A minibinder against inosine-5-monophosphate dehydrogenase from Beijerinckiaceae

The binder covered a mostly helical surface of the target, where nonpolar side chains lay among arginines and glutamates. The target sequence came from inosine-5-monophosphate dehydrogenase of Beijerinckiaceae and may represent a single domain of the enzyme.

Target sequence: MTVARILAGKGRTVTTVLPHATMREVIDVLATKHIGALVIADDDGAMKGIVSERDVVRTLASNGVEAMDKPVSSFMTKDVKSAAEEDGVIDVARRMSAGRFRHMPVLGEDGRLVGIVSVGDAIKYRLEQMEAEQSALREYISTTY

Starting binder sequence: SRAEEILKELKELAPEIKEDPDRVYRSLKRIYENMDDSEDNQDAQFLILFMLEAVPEVRRRRQ

The binder's second helix lay against the target's Ile123, Leu127, Met130 and Glu131. Its third helix ran over the target's Ile90, Ala93, Val119 and Ile123, while acidic residues in and near that helix paired with the target's Arg54, Arg58, Arg100, Arg102 and Arg126. All structures and binding effects here were computed, not measured, and may be mistaken.

Each mutant was built on the best design so far, called the template, and compared with it. Edits always refer to binder residues.

The first mutant had valine in place of Phe50, tyrosine in place of Leu52 and leucine in place of Val58. It was expected to reduce affinity sharply. In the template, Phe50 covered the target's Ile90, Ala93 and Arg94, Leu52 lay against its Arg126, Leu127 and Met130, and Val58 made no consistent contact. The mutant could not be placed reliably on the target. Shrinking one contact residue while enlarging another may have spoiled the fit, but no single edit could be blamed.

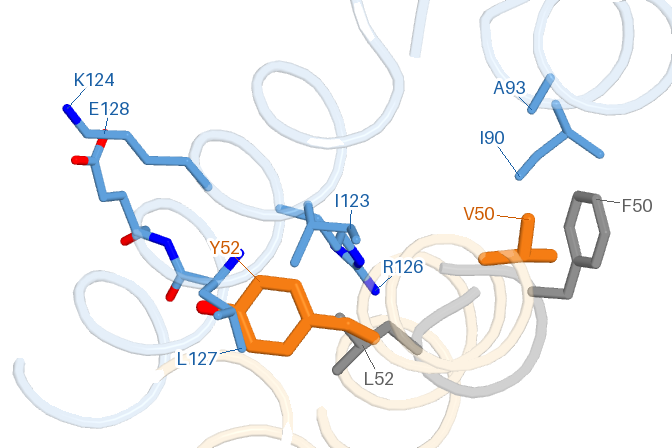
Valine in place of Phe50 and tyrosine in place of Leu52, overlaid on the template's pose near the target's Ile90, Ala93, Arg126 and Leu127, with old side chains gray, new ones orange and target residues blue. The close-ups each come from a single predicted structure, whose polar contacts are dashed; the text goes by what most predictions agree on, which may be fewer bonds.

Glutamine in place of Leu49, with isoleucine in place of Val55, was expected to hurt badly. Leu49 had nestled among the target's Ile90, Ala122 and Ile123, and Val55 had touched its Met130. No dependable pose emerged. A polar amide among nonpolar neighbors was the likelier problem, although the edits were not separated.

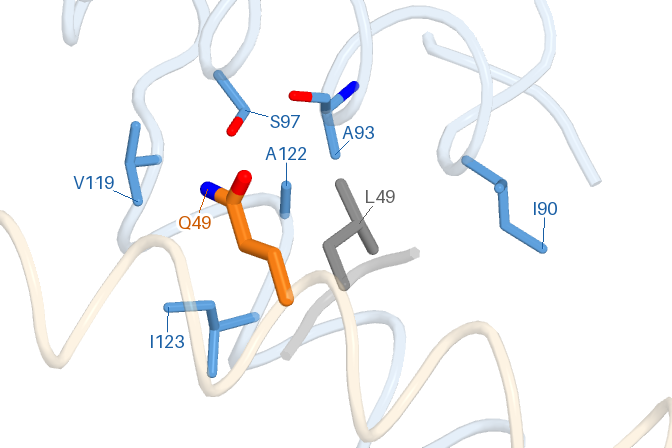
Glutamine in place of Leu49, near the target's Ile90, Ala122 and Ile123.

Phenylalanine in place of Tyr25, on the second helix, was expected to enhance affinity. The tyrosine had touched the target's Leu127, Met130 and Gln134 and hydrogen-bonded to Glu131. Phenylalanine kept Leu127 and Met130 and simply rested against Glu131, while the binder's Glu39 lost its salt bridge to the target's Arg58. Perhaps the hydrogen bond had not repaid the cost of drawing polar groups away from water. This mutant became the template.

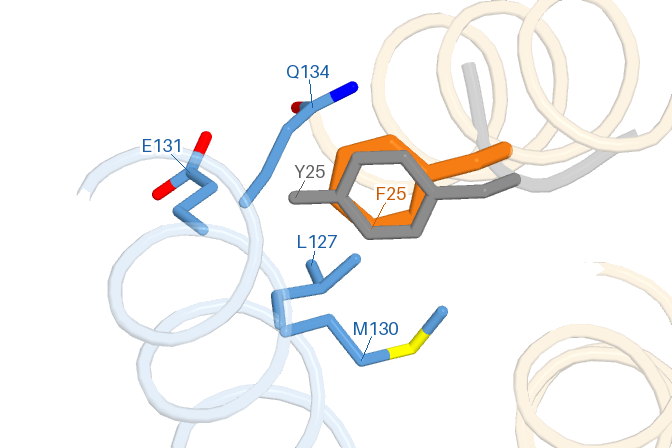
Phenylalanine in place of Tyr25, with the target's Leu127, Met130, Glu131 and Gln134.

Next came tyrosine in place of Phe50, tryptophan in place of Leu52 and phenylalanine in place of Glu53, together expected to hurt severely. The old residues had covered the target's Ile90, Ala93, Arg94 and Leu127, and Glu53 had formed a salt bridge with its Arg126. The mutant's position was uncertain, possibly because the edits both crowded the third helix and removed that charge pair.

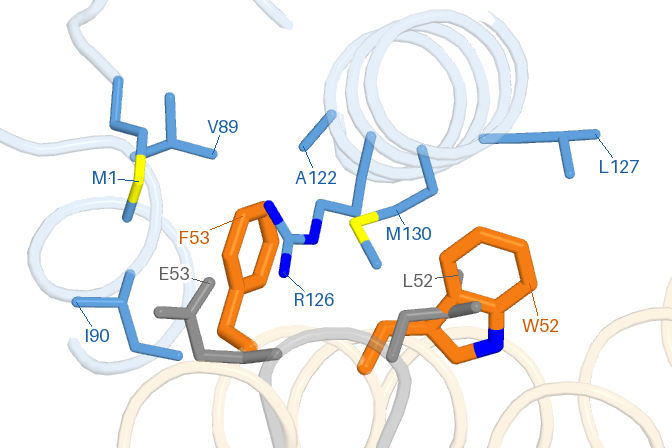
Tryptophan in place of Leu52 and phenylalanine in place of Glu53, near the target's Ile90, Arg126 and Leu127.

Asparagine in place of Ser38, in the loop before the third helix, was expected to help. Both side chains only grazed the target's Arg102. The binder also lost a backbone hydrogen bond between its Asp37 and that arginine, and a bond from its Gln42 to the backbone of the target's Phe101. The contacts did not explain the gain, but Asn38 joined the template.

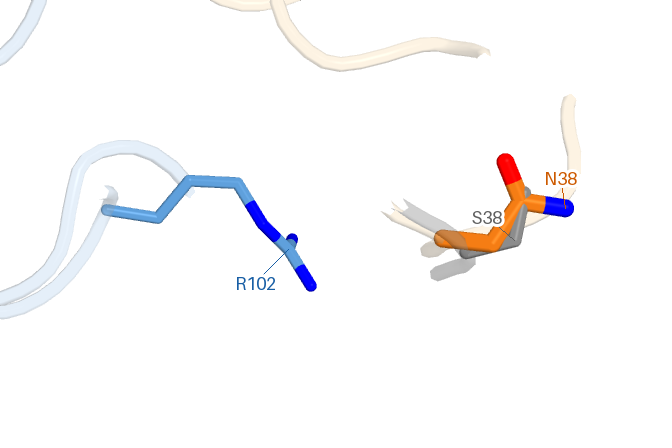
Asparagine in place of Ser38, beside the target's Arg102.

With methionine in place of Phe46, affinity was expected to stay about the same. The ring had covered the target's Ala93, Met96, Ser97 and Val119, and methionine reached all but Met96. The hydrogen bonds of the binder's Asp37 and Gln42 returned, while its Gln45 left the target's Val119 and its Phe50 left Ala93. A flexible nonpolar chain seemed an adequate substitute, but the template kept Phe46.

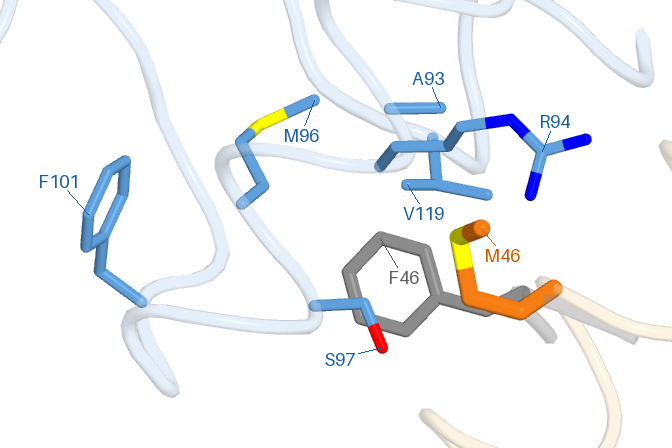
Methionine in place of Phe46, near the target's Ala93, Met96, Ser97 and Val119.

A mutant with methionine in place of Phe25 and alanine in place of Leu52 was expected to lose a great deal of affinity. Met25 held the target's Leu127 and Met130 but not Glu131. Where Leu52 had pressed against the target's Arg126 and Leu127, alanine scarcely reached the arginine. Thinner nonpolar coverage at both sites was a plausible cause.

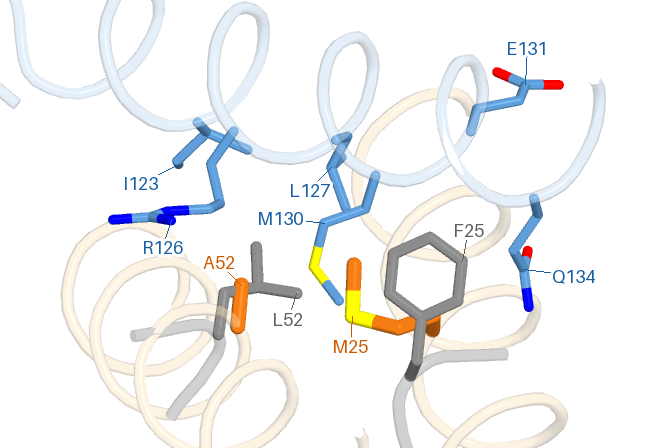
Methionine in place of Phe25 and alanine in place of Leu52, near the target's Arg126, Leu127, Met130 and Glu131.

Asparagine in place of Phe25 was expected to hurt. Of the ring's partners on the target, Leu127, Met130 and Glu131, only Met130 remained. Elsewhere the binder's Leu52 took over from Val55 against Met130, and its Phe50 left the target's Ile90. Asparagine was probably too short and polar to cover this patch.

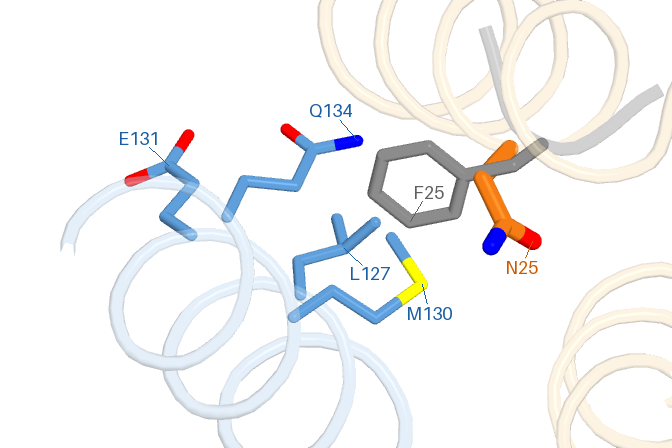
Asparagine in place of Phe25, with the target's Leu127, Met130 and Glu131.

Methionine in place of Phe25, now paired with lysine in place of Arg59, was expected to reduce affinity. Met25 touched only the target's Met130, and Lys59, in the binder's tail, did not sustain the arginine's salt bridge to the target's Glu133. Either loss could have mattered. The penalty was milder than when Met25 came with Ala52, hinting that the alanine had been costly.

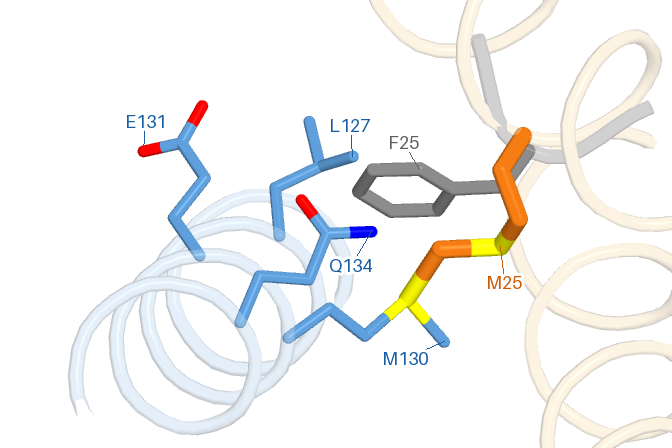
Methionine in place of Phe25, with the target's Leu127, Met130 and Glu131.

Leucine in place of Phe25 was also expected to hurt. It touched the target's Met130 and Gln134 but gave up Leu127 and Glu131, and contacts gained by the binder's Asp37, Gln42 and Leu52 did not compensate. Being nonpolar was apparently not enough here; the breadth of a flat ring seemed to matter too.

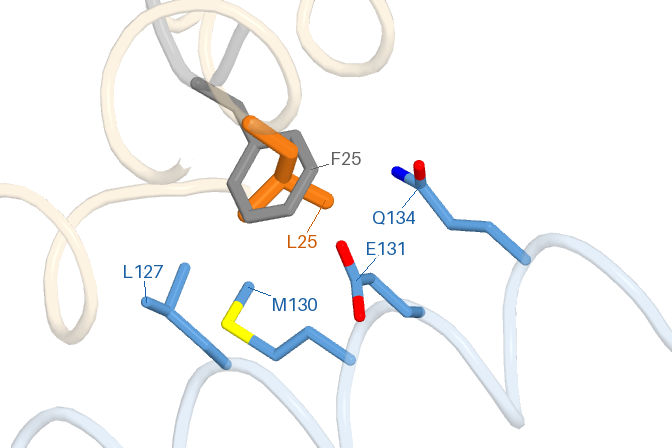
Leucine in place of Phe25, with the target's Leu127, Met130, Glu131 and Gln134.

The following mutant carried leucine in place of Glu39 and phenylalanine in place of Arg59, and lower affinity was expected. Salt bridges to the target's Arg54 and Glu133 gave way to packing, Leu39 against the target's Arg54 and Arg102, and Phe59 against its Met130 and Gln134. The binder's Gln42 gained hydrogen bonds, but its Phe46 and Phe50 lost some packing. Nonpolar groups may have been a poor exchange for charge pairs at these edges.

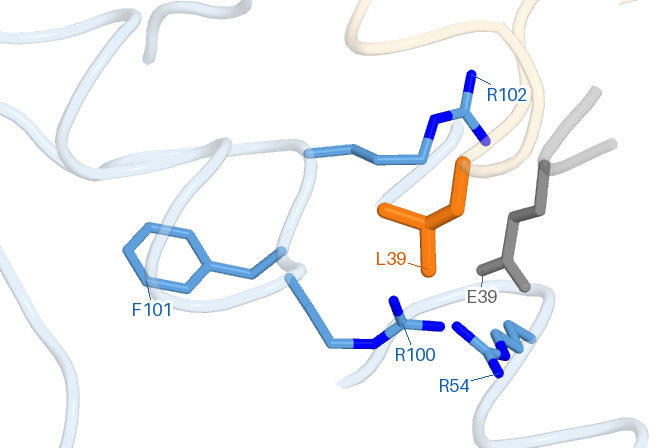
Leucine in place of Glu39, near the target's Arg54 and Arg102.

Glutamate in place of Gln42, combined with tryptophan in place of Phe46, was expected to hurt greatly. Glu42 added a salt bridge to the target's Arg102, which glutamine had merely touched. Trp46 kept the target's Ala93 and Ser97 but lost Met96 and Val119, and the binder's Phe50 slipped off Ala93. Since methionine had been tolerated at position 46, tryptophan may have been too bulky, though the glutamate could not be ruled out.

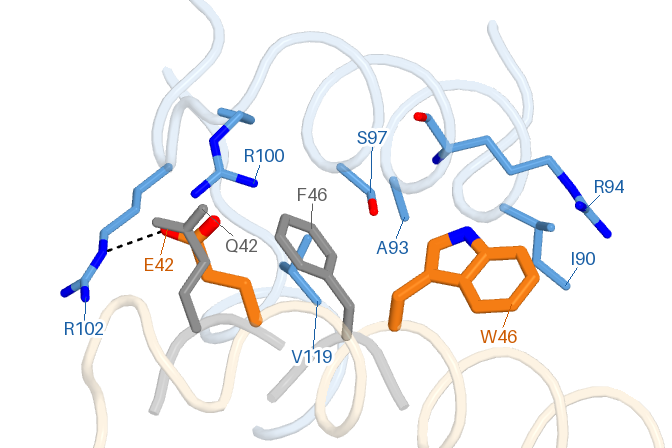
Tryptophan in place of Phe46 and glutamate in place of Gln42, near the target's Ala93, Ser97, Arg102 and Val119.

Tryptophan in place of Gln45, on the third helix, was expected to reduce affinity steeply. It retained glutamine's contacts with the target's Val119 and Ile123 and added Gly120, so lost contacts did not explain the result. The large, rigid ring may have fitted poorly so close to the target's backbone.

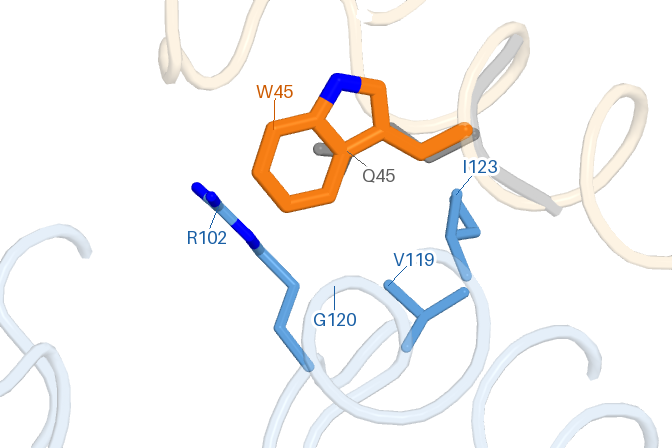
Tryptophan in place of Gln45, near the target's Val119, Gly120 and Ile123.

Tyrosine in place of Phe25, a return to the starting residue, was expected to hurt. The ring stayed on the target's Leu127 and Met130 and again hydrogen-bonded to Glu131, but neither it nor the binder's Lys29 now packed against that glutamate. The comparison thus favored the plain ring in both directions: an added hydrogen bond was no guarantee of improvement.

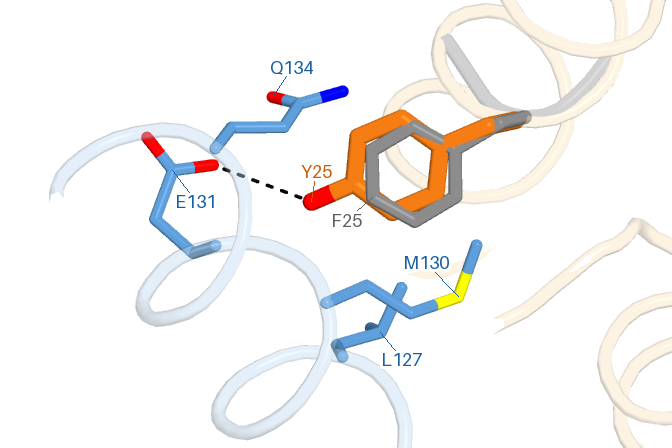
Tyrosine in place of Phe25, with the target's Leu127, Met130 and Glu131.

Arginine in place of Lys11, together with aspartate in place of Glu39, was expected to enhance affinity. Position 11, on the first helix, made no lasting target contact with either residue. Asp39 kept the salt bridge to the target's Arg54 and added one to Arg102, while the binder's Gln42 gained contact with the target's Arg100. The shorter acid may have sat better between the arginines, but it was not tested alone. Both edits entered the template.

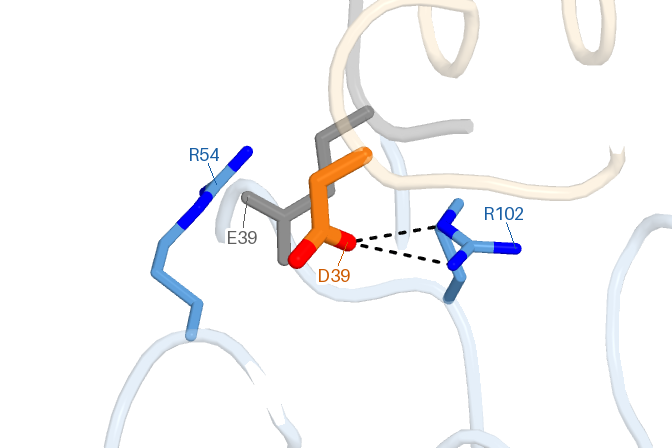
Aspartate in place of Glu39, with the target's Arg54 and Arg102.

Phenylalanine in place of Leu52 was expected to reduce affinity. Leucine had lain on the target's Arg126 and Leu127, whereas the ring touched Ile123, Leu127 and Met130. The binder's Ile48 lost the target's Ile123, and its Tyr32 lost a hydrogen bond to the backbone of the target's Gly120. The ring seemed to gain contacts at its neighbors' expense, suggesting a site sized for leucine.

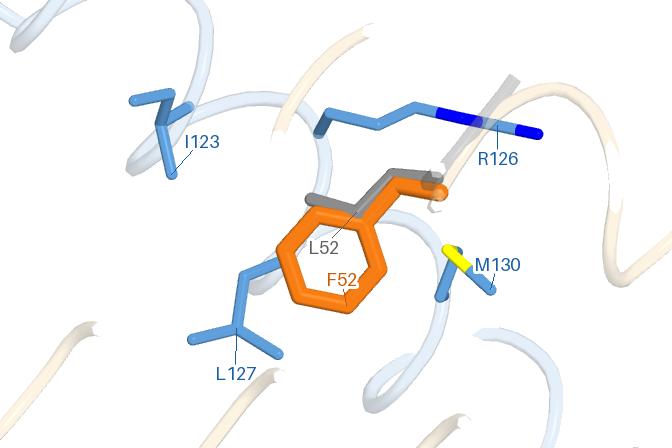
Phenylalanine in place of Leu52, near the target's Ile123, Arg126, Leu127 and Met130.

Arginine in place of Gln45 was expected to hurt. In this template, glutamine hydrogen-bonded to the target's Arg102 and touched Val119 and Ile123. Arginine kept only Ile123 and brought a positive charge close to Arg102, while other contacts rearranged. Repulsion probably contributed and, as with tryptophan, so might the extra size.

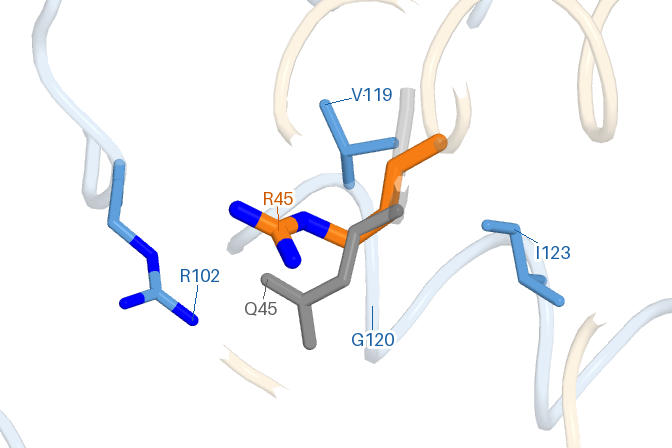
Arginine in place of Gln45, near the target's Arg102, Val119 and Ile123.

Another mutant combined aspartate in place of Gln42, tyrosine in place of Asp43 and glutamate in place of Leu52. It was expected to hurt severely, and no trustworthy pose was found. Gln42 had touched the target's Arg100 and Arg102, Asp43 had paired with Arg100, and Leu52 had covered Arg126 and Leu127. Removing a salt bridge and putting a charge on a nonpolar patch were both plausible causes.

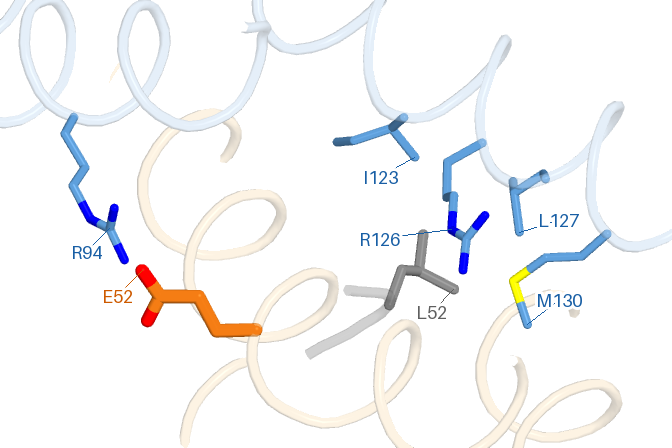
Glutamate in place of Leu52, overlaid on the template's pose near the target's Arg126 and Leu127.

Lysine in place of Glu19, phenylalanine in place of Tyr32 and methionine in place of Gln42 were together expected to help. Position 19 had no steady contact before or after. Phe32, on the second helix, gave up tyrosine's hydrogen bond to the target's Gly120 but packed against Gly120 and Lys124 as well as Ile123 and Leu127. Met42 added the target's Phe101 to Arg100 and Arg102. Broader nonpolar contact may have been responsible, though no edit was isolated. All three were kept.

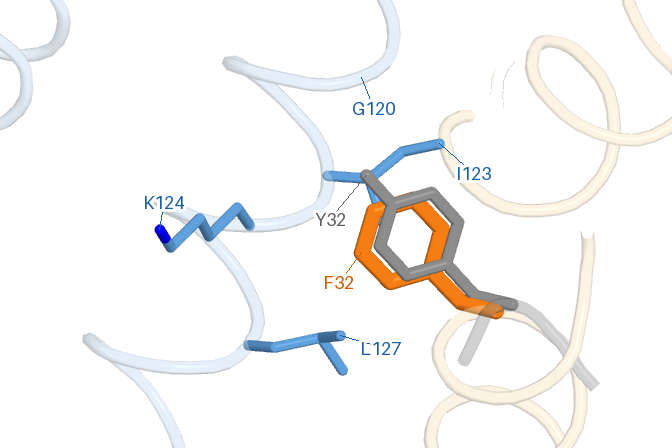
Phenylalanine in place of Tyr32, with the target's Gly120, Ile123, Lys124 and Leu127.

That mutant was the best design overall, carrying Arg11, Lys19, Phe25, Phe32, Asn38, Asp39 and Met42. Its interface was modelled with confidence, and it was expected to bind far better than the starting design.

Final binder sequence: SRAEEILKELRELAPEIKKDPDRVFRSLKRIFENMDDNDDNMDAQFLILFMLEAVPEVRRRRQ

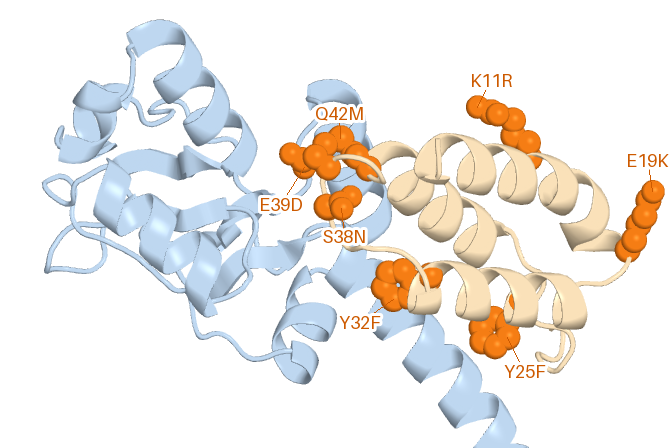
The final complex, with the target pale blue, the binder pale orange and side chains that differ from the start as orange spheres.

For this target, the predictions favored a closely fitted nonpolar center. On the binder's second helix, that meant phenylalanine at position 25, over the target's Leu127 and Met130, and perhaps at 32, over Ile123. On the third, it meant phenylalanine or methionine at 46 and leucine at 52, with Leu49 and Phe50 retained against the target's Ile90, although those two were only changed alongside other residues.

Around that center, the predictions favored acids facing the target's arginines: in the final model, the binder's Asp37 and Asp39 paired with Arg102, Asp43 with Arg100, and Glu53 and Glu57 with Arg126. Its Lys29 paired with the target's Glu131, Gln45 hydrogen-bonded to Arg102, and Met42 lay along the loop carrying that arginine. The predictions argued against bulky or positive side chains at position 45, smaller or more polar ones at 25 and a ring at 52, and, less directly, against tryptophan at 46 or polar groups at 49 and 52.